A tyrosine on one of the target's strands marked this site, with a phenylalanine-bearing loop and an arginine nearby. The target was an archease domain-containing protein from Flavobacteriaceae, and the binder was a 72-residue miniprotein. All structures and binding outcomes here were computed, not measured.

Target sequence: MNVVQESRENGKKTTARARNRKRRGLYYGNPQKVYVKALPHTADVETKVYALTYKELFENNLRAMNNILKEGCGDAADHFDCLMRLDISSADPTNLLVDFLSEVLSLSYVQKALFCNIYFSELSNNRIEAQLYGKWIDGFDEEIKGVTYHEAYVKKNDDNIWESHIIFDI

Starting binder: MLTKEELIRLIESDAKVHGFDDKSLSSINELNYSELYSIVLVMARQAEEAGELSKFSEEDQALMRQIIEENR

Backbone model:
């Protein structure tokens, strides 16, 4: 079992540390809890992401994908070079997350940018309306070929915490 | 220097110009000044580069030009 909060020498470095500054249902901000594991016989990267809110789940998944694309560059920023507007509809939250990450991945390649920040005007089980703000970059550390539906899920787990599982095809 | 209220107004104006309905960015009142400022700067630059400043009111155009100039 891989420790979710620790990086590895030969893989994409993802660091997530839960900051539990509240007790009994309190949350101060949760750096994504991610582990990265190279799957046998593939170049896939598996992520498991946690959040206290549905919105934060999407934000944490975006941060995880960006850190795969370019190590250390996934954190939210306060200076931006470009903006993209999204309107995405999907059948359920799992499909919505995959479709969202897939669209942002495509925009990142087209714009040669990492979209560090997202601001939602709508985020439901079936719809995202949002603006993405990004920074231009000179290149990516890793190429993601796609975001897969394989074993993907979004759920609120037994601890009342949002949880997602996404496999990226590298 | 633009006020937080002016920044929020510009964000709402941009949403209308781009066909987002009367829903604004959720949690806009939770954004800090630096974040709002950066958002408005990028949207103002994008509008200027696309020749779309004239889609905004003259008061908003002046504020958008001001933030762009402050960051040249």
């Amino acid at each position: 079992m891989n420790v979710v909060q620790e990086s590895r020498e030969n893989g994409k470095k993802t660091t997530a540390r839960a900051r539990n500054r509240k007790r009994r249902g309190l949350y101060y901000g949760n750096p994504q809890k991610v582990y990265v594991k190279a799957l046998p016989h593939t170049a896939d990267v598996e992520t498991k992401v946690y959040a206290l809110t549905y919105k934060e789940l999407f934000e944490n998944n975006l941060r995880a994908m960006n850190n795969i694309l370019k190590e250390g560059c996934g954190d939210a920023a306060d200076h931006f070079d470009c903006l993209m507007r999204l309107d995405i509809s999907s059948a359920d939250p799992t499909n919505l997350l995959v479709d969202f990450l897939s669209e942002v991945l495509s925009l990142s390649y087209v714009q040669k940018a990492l979209f560090c920040n997202i601001y939602f005007s709508e985020l439901s089980n079936n719809r995202i309306e949002a603006q993405l703000y990004g920074k231009w970059i000179d290149g990516f550390d890793e190429e993601i070929k796609g975001v897969t539906y394989h074993e993907a899920y979004v759920k609120k787990n037994d601890d009342n915490i949002w949880e997602s599982h996404i496999i990226f095809d590298i | 220097m633009l006020t937080k209220e002016e920044l929020i107004r510009l964000i709402e104006s941009d949403a209308k110009v781009h066909g987002f309905d009367d829903k604004s960015l959720s949690s806009i009142n939770e954004l800090n000044y630096s974040e709002l400022y950066s958002i408005v700067l990028v949207m103002a630059r994008q509008a200027e580069e696309a020749g779309e400043l004239s889609k905004f009111s003259e008061e908003d155009q002046a504020l958008m030009r001001q933030i762009i100039e402050e960051n040249r």

The binder's first helix met target Arg85, the following loop ran along Tyr119 and Phe120, and the second helix covered Phe80 to Leu83. Each variant was built on the incumbent, the best design so far. Below, substituted residues are the binder's, and their contact partners are the target's.

The first variant put methionine in place of Ser26, a loop residue that hydrogen-bonded to the Phe120 backbone through both its own backbone and its hydroxyl. The predicted effect on binding was severely detrimental. No reliable pose emerged, perhaps because methionine added bulk while removing the hydroxyl.

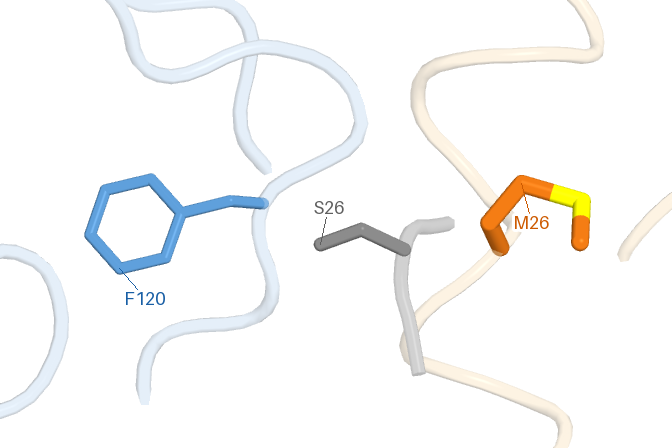
Methionine at position 26, overlaid on the earlier pose beside Phe120, with the old side chain gray, the new one orange and the target blue. Dashes in these pictures mark polar contacts in a single prediction; the text goes by what most predictions agree on, which may be fewer bonds.

Next came alanine in place of Val42, which packed from the second helix against Phe80, Asp81, Cys82, Leu83 and Tyr133. This binder fell far short of the incumbent in predicted binding. It could not be placed with confidence, suggesting that alanine underfilled a largely hydrophobic hollow.

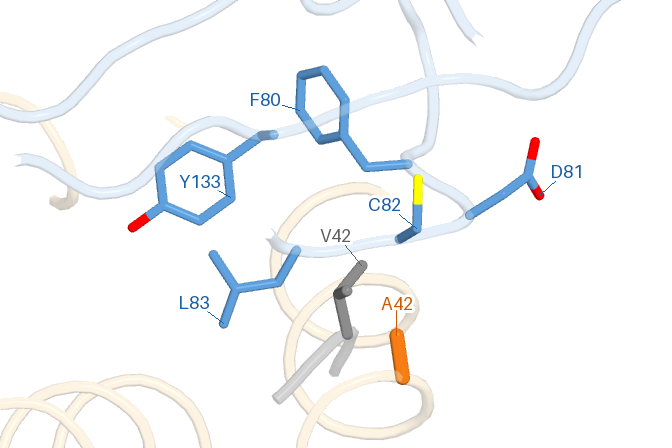
Alanine in place of Val42, with target Phe80 to Leu83 and Tyr133.

Three substitutions followed together: alanine in place of Asp14, which formed a salt bridge with Arg85; glutamate in place of Ser24, which grazed Phe120 and Ser121; and isoleucine in place of Val42 in that hollow. They seemed to diminish predicted affinity greatly. The pose was uncertain, and no single substitution could be blamed.

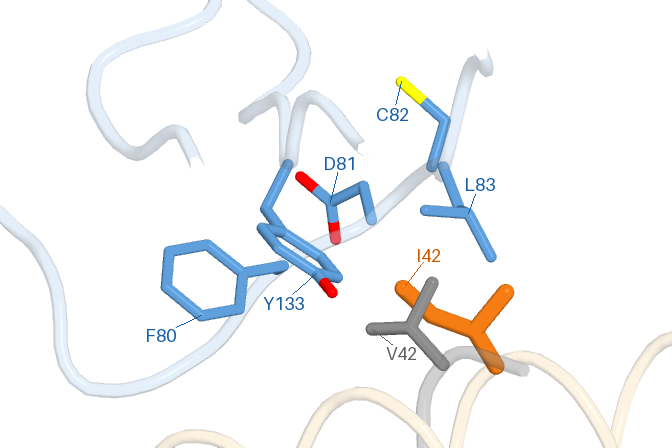
Isoleucine in place of Val42, with target Phe80 to Leu83 and Tyr133.

Glutamine was tried in place of Glu35, a second-helix residue hydrogen-bonded to Tyr119. The modelled interaction kept about the same strength. Glutamine traded that bond for packing on Asp78, so the negative charge appeared dispensable. The incumbent kept glutamate.

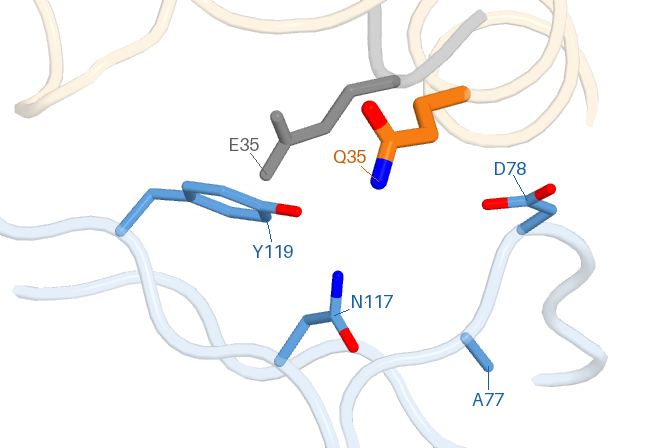
Glutamine in place of Glu35, with target Asp78 and Tyr119.

Another variant combined tyrosine in place of Leu25, which rested on Tyr119; alanine in place of Val42 in the hollow; and isoleucine in place of Met43, which brushed Leu83. In the prediction, this hurt binding badly. No dependable pose formed, and the alanine, already damaging alone, could have accounted for that.

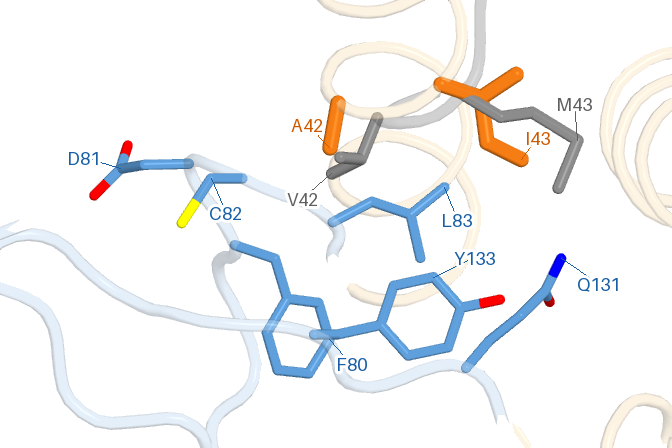
Alanine at position 42 and isoleucine at 43, with target Phe80, Leu83 and Tyr133.

Glutamate was then put in place of Asp21, a loop residue in light contact with Glu129. The variant was expected to lose affinity. Its placement was unresolved, possibly because the longer side chain brought the like charges closer.

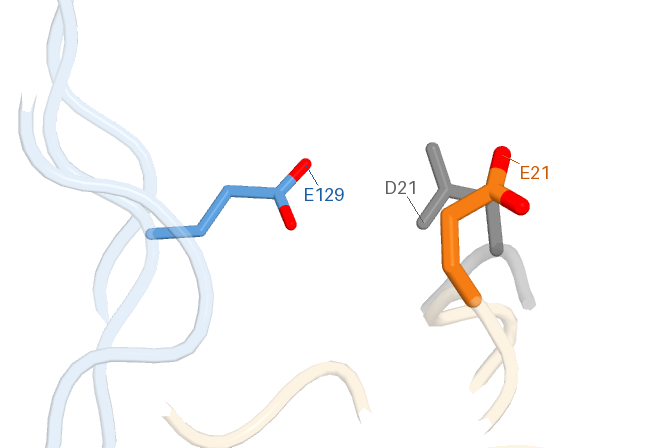
Glutamate at position 21, overlaid on the earlier pose beside target Glu129.

Serine was also tried in place of Asp21, beside Glu129. The computed effect on binding was favorable, and this became the incumbent. Ser21 made a backbone hydrogen bond to Glu129 and binder Phe20 gained packing on Ser121, although binder Gln46 lost its bond to Arg85. Removing charge repulsion probably let the loop settle.

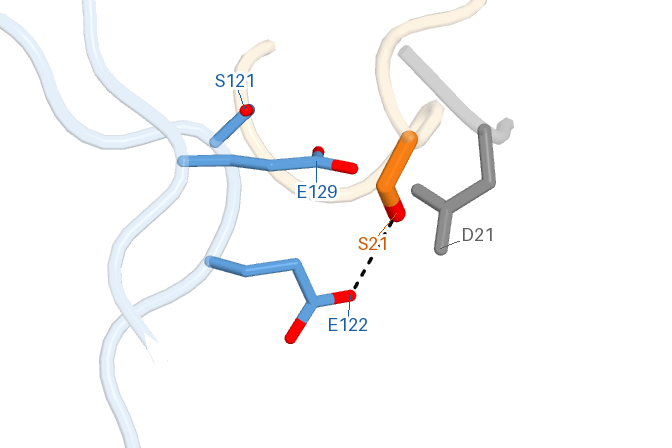
Serine in place of Asp21, with the old binder overlaid on the new pose, near target Ser121, Glu122 and Glu129.

Threonine went in place of Ser27, a loop residue that by then only skimmed Lys55. This binder underperformed the incumbent in predicted binding. Threonine lightly touched Lys55 and Tyr119, which did little to explain the result.

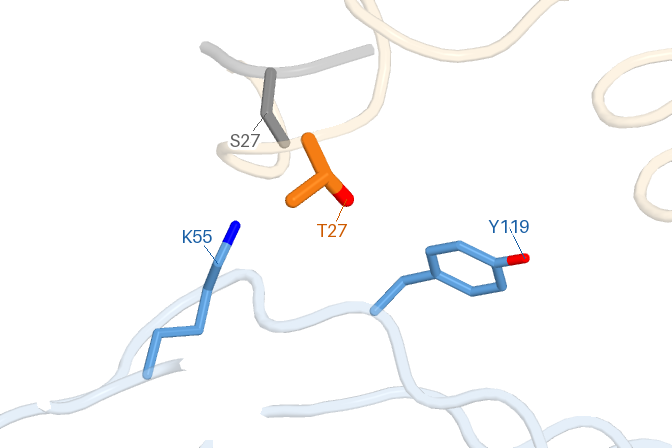
Threonine in place of Ser27, with target Lys55 and Tyr119.

The next substitution was phenylalanine in place of Leu31, which packed on Tyr119 from the loop. It seemed to diminish predicted affinity. The ring merely grazed Ile118. Binder Glu35 gained Asp78, but binder Ile39 left Tyr119, Val42 left Tyr133, and His18 lost its bond to Arg85. The extra bulk may have displaced the helices.

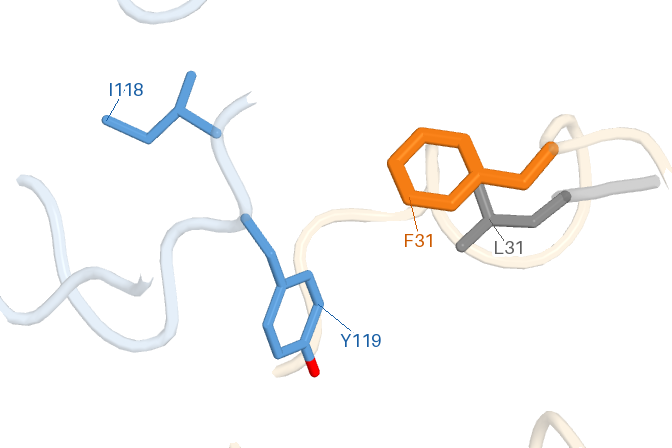
Phenylalanine in place of Leu31, with target Ile118 and Tyr119.

Alanine in place of Ser27, near Lys55, came with histidine in place of Glu35, which bonded to and packed on Tyr119, and valine in place of Ile39, which lay against Phe80, Tyr119 and Tyr133. The modelled interaction lost much of its strength. No trustworthy pose remained. Thinner packing on the aromatic rings was one possible cause, but none was isolated.

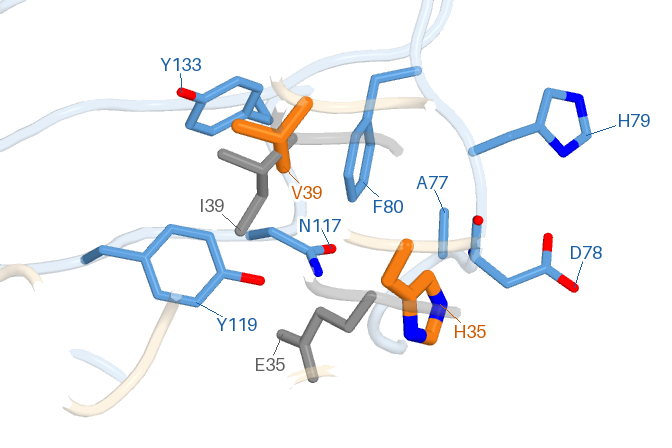
Histidine at position 35 and valine at 39, with target Phe80, Tyr119 and Tyr133.

Tryptophan was tried in place of His18, which both packed on and hydrogen-bonded to Arg85 from the first helix. The prediction suggested that this hurt binding. Tryptophan kept the packing but not the bond, which may have mattered more than the one binder Ser24 gained to the Ser121 backbone.

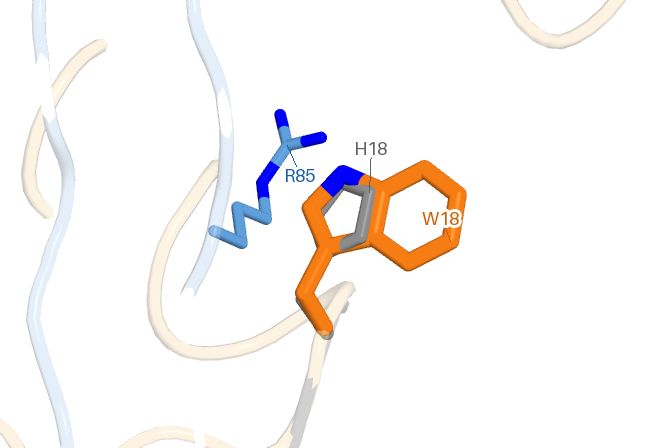
Tryptophan in place of His18, with target Arg85.

Isoleucine in place of Val42, in the hollow by Phe80 and Tyr133, was then tested alone. The variant was expected to lose a great deal of affinity. It found no convincing pose. With both smaller and larger side chains faring so poorly, the hollow appeared closely matched to valine.

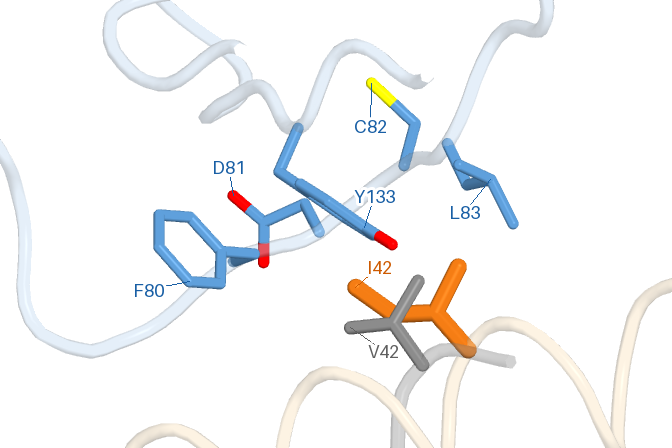
Isoleucine in place of Val42, with target Phe80 to Leu83 and Tyr133.

Serine came next, in place of Leu31 against Tyr119. The predicted effect on binding was strongly favorable, making this the incumbent. Serine itself hardly reached Tyr119, but binder Ile28 now packed there, Ser26 packed on Phe120, and Phe20 reached Gln131. Binder Gln46 lost its bond to the Leu83 backbone. Taken with the phenylalanine result, this suggested that a small residue left room for its neighbors to seat.

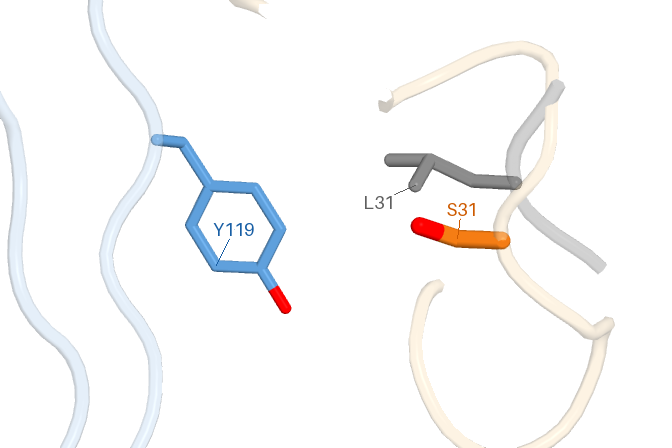
Serine in place of Leu31, with target Tyr119.

One variant carried aspartate in place of His18 on Arg85, aspartate in place of Ser24 at the edge of Phe120 and Ser121, and isoleucine in place of Ser26, bonded to Phe120. It trailed the incumbent by far in predicted binding. Asp18 formed a salt bridge with Arg85, and Ile26 packed on Lys55 and Phe120, keeping only the backbone-to-backbone bond. Binder Gln46 regained its Leu83 bond, but binder Asp14, Ser21 and Ser27 lost theirs to Gln131, Ser121 and Lys55. The new contacts apparently did not offset the disturbed network.

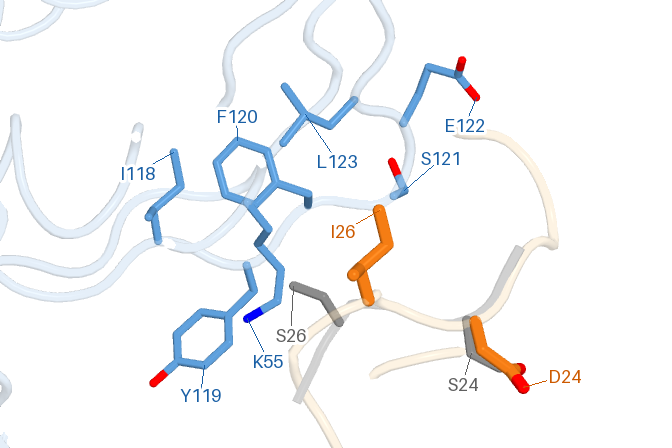
Isoleucine at position 26 and aspartate at 24, with target Lys55, Phe120 and Ser121.

Tryptophan in place of His18, on Arg85, returned alongside methionine in place of Leu25, which lay on Tyr119 and Ser121, and aspartate in place of Ser34, which packed on Asp78. Together they seemed to diminish predicted affinity sharply. The pose was undetermined. Tryptophan had been unfavorable alone, and aspartate may have repelled Asp78.

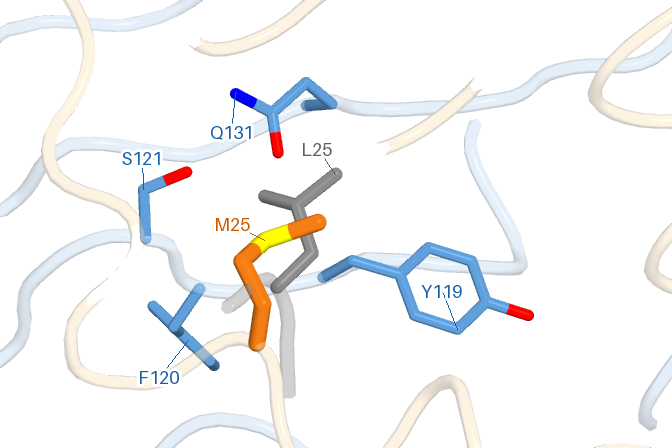
Methionine in place of Leu25, with target Tyr119 and Ser121.

Serine was put in place of Leu25, the loop residue resting on Tyr119 and Ser121. The computed interaction lost strength. Serine just brushed Phe120. Binder Ser21 exchanged its bond to Ser121 for packing, Lys23 lost a salt bridge with Glu122, and Ser26 lost its backbone pairing with Phe120. Leucine had probably helped position the loop.

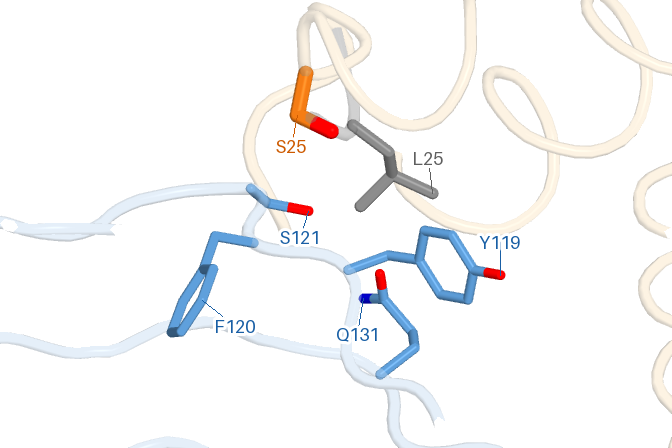
Serine in place of Leu25, with target Tyr119, Phe120 and Ser121.

Glycine was tried in place of Glu35, which now packed on Asp78, Phe80 and Tyr119 and bonded to Asn117 and Tyr119. In the prediction, it hurt binding. Glycine only skirted Asp78 and Phe80. Binder Ser24 gained packing on Ser121, but Leu25 lost its packing and Asp14 its bond to Gln131. Since glutamine had been tolerated, side-chain reach or helix stability likely mattered more than charge.

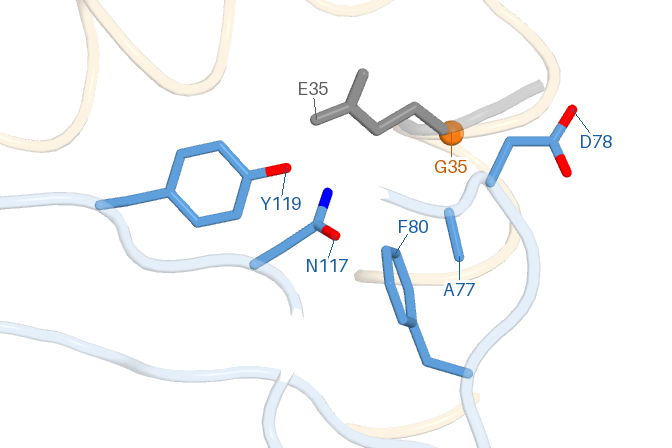
Glycine in place of Glu35, with target Asp78, Phe80, Asn117 and Tyr119.

Glutamate in place of Asp22, which had no steady contact, was combined with proline in place of Lys23, salt-bridged to Glu122, and tyrosine in place of Gln46, which packed on Leu83 from the second helix. The variant was expected to gain affinity and became the incumbent. Tyr46 packed on Cys82 and Leu83 and hydrogen-bonded to the Leu83 backbone and Gln111. Glu22 grazed Ser121, and Pro23 grazed Phe120 and Ser121, while binder Leu25 lost its packing and Ser21 a bond to the Ser121 backbone. Tyrosine's ring and hydroxyl may have helped, as might a loop stiffened by proline, but their contributions were not separated.

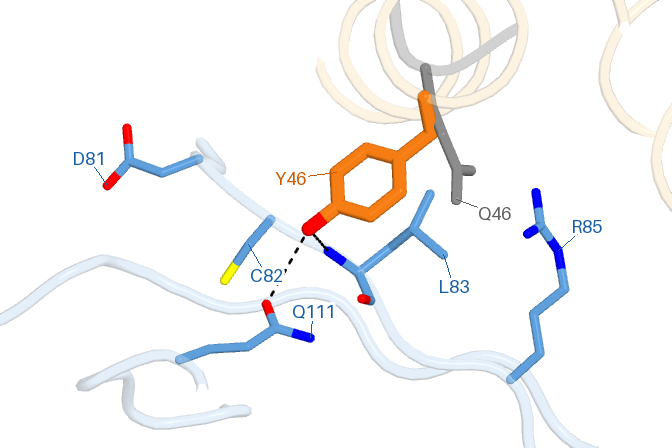
Tyrosine in place of Gln46, with target Cys82, Leu83 and Gln111.

That design was the best overall, carrying Ser21, Glu22, Pro23, Ser31 and Tyr46. Its modelled interface was confident, and its predicted binding far exceeded the starting binder's.

Final binder: MLTKEELIRLIESDAKVHGFSEPSLSSINESNYSELYSIVLVMARYAEEAGELSKFSEEDQALMRQIIEENR

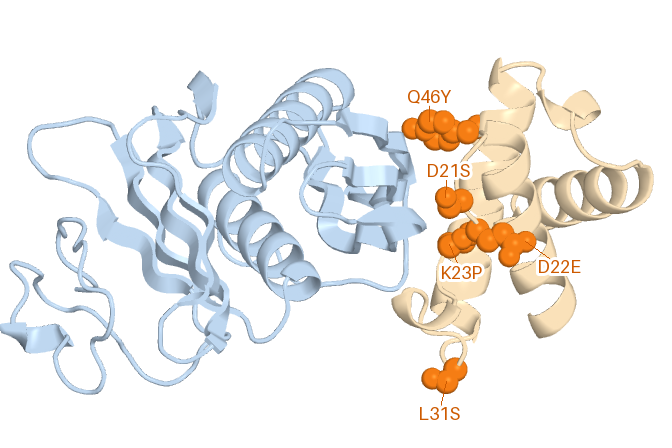
The final complex, with the target pale blue, the binder pale orange and the changed side chains as orange spheres.

The predictions favored a close hydrophobic fit over target Phe80, Leu83, Tyr119 and Tyr133, supplied by binder Val42, Ile39 and Ile28, with a long polar residue at 35. Tyrosine at 46 fitted beside Leu83 and Gln111, though it was never tested alone. Binder Asp14 and His18 gave target Arg85 a negative charge and a hydrogen-bonding ring, while binder Phe20 covered the strands around Ser121 and Gln131. In the binder's loop, the predictions preferred small polar serines at 21, 26, 27 and 31, and leucine at 25. They disfavored acids facing target Glu129, bulk at binder positions 18, 26 and 31, glycine at 35, and either shrinking or enlarging Val42.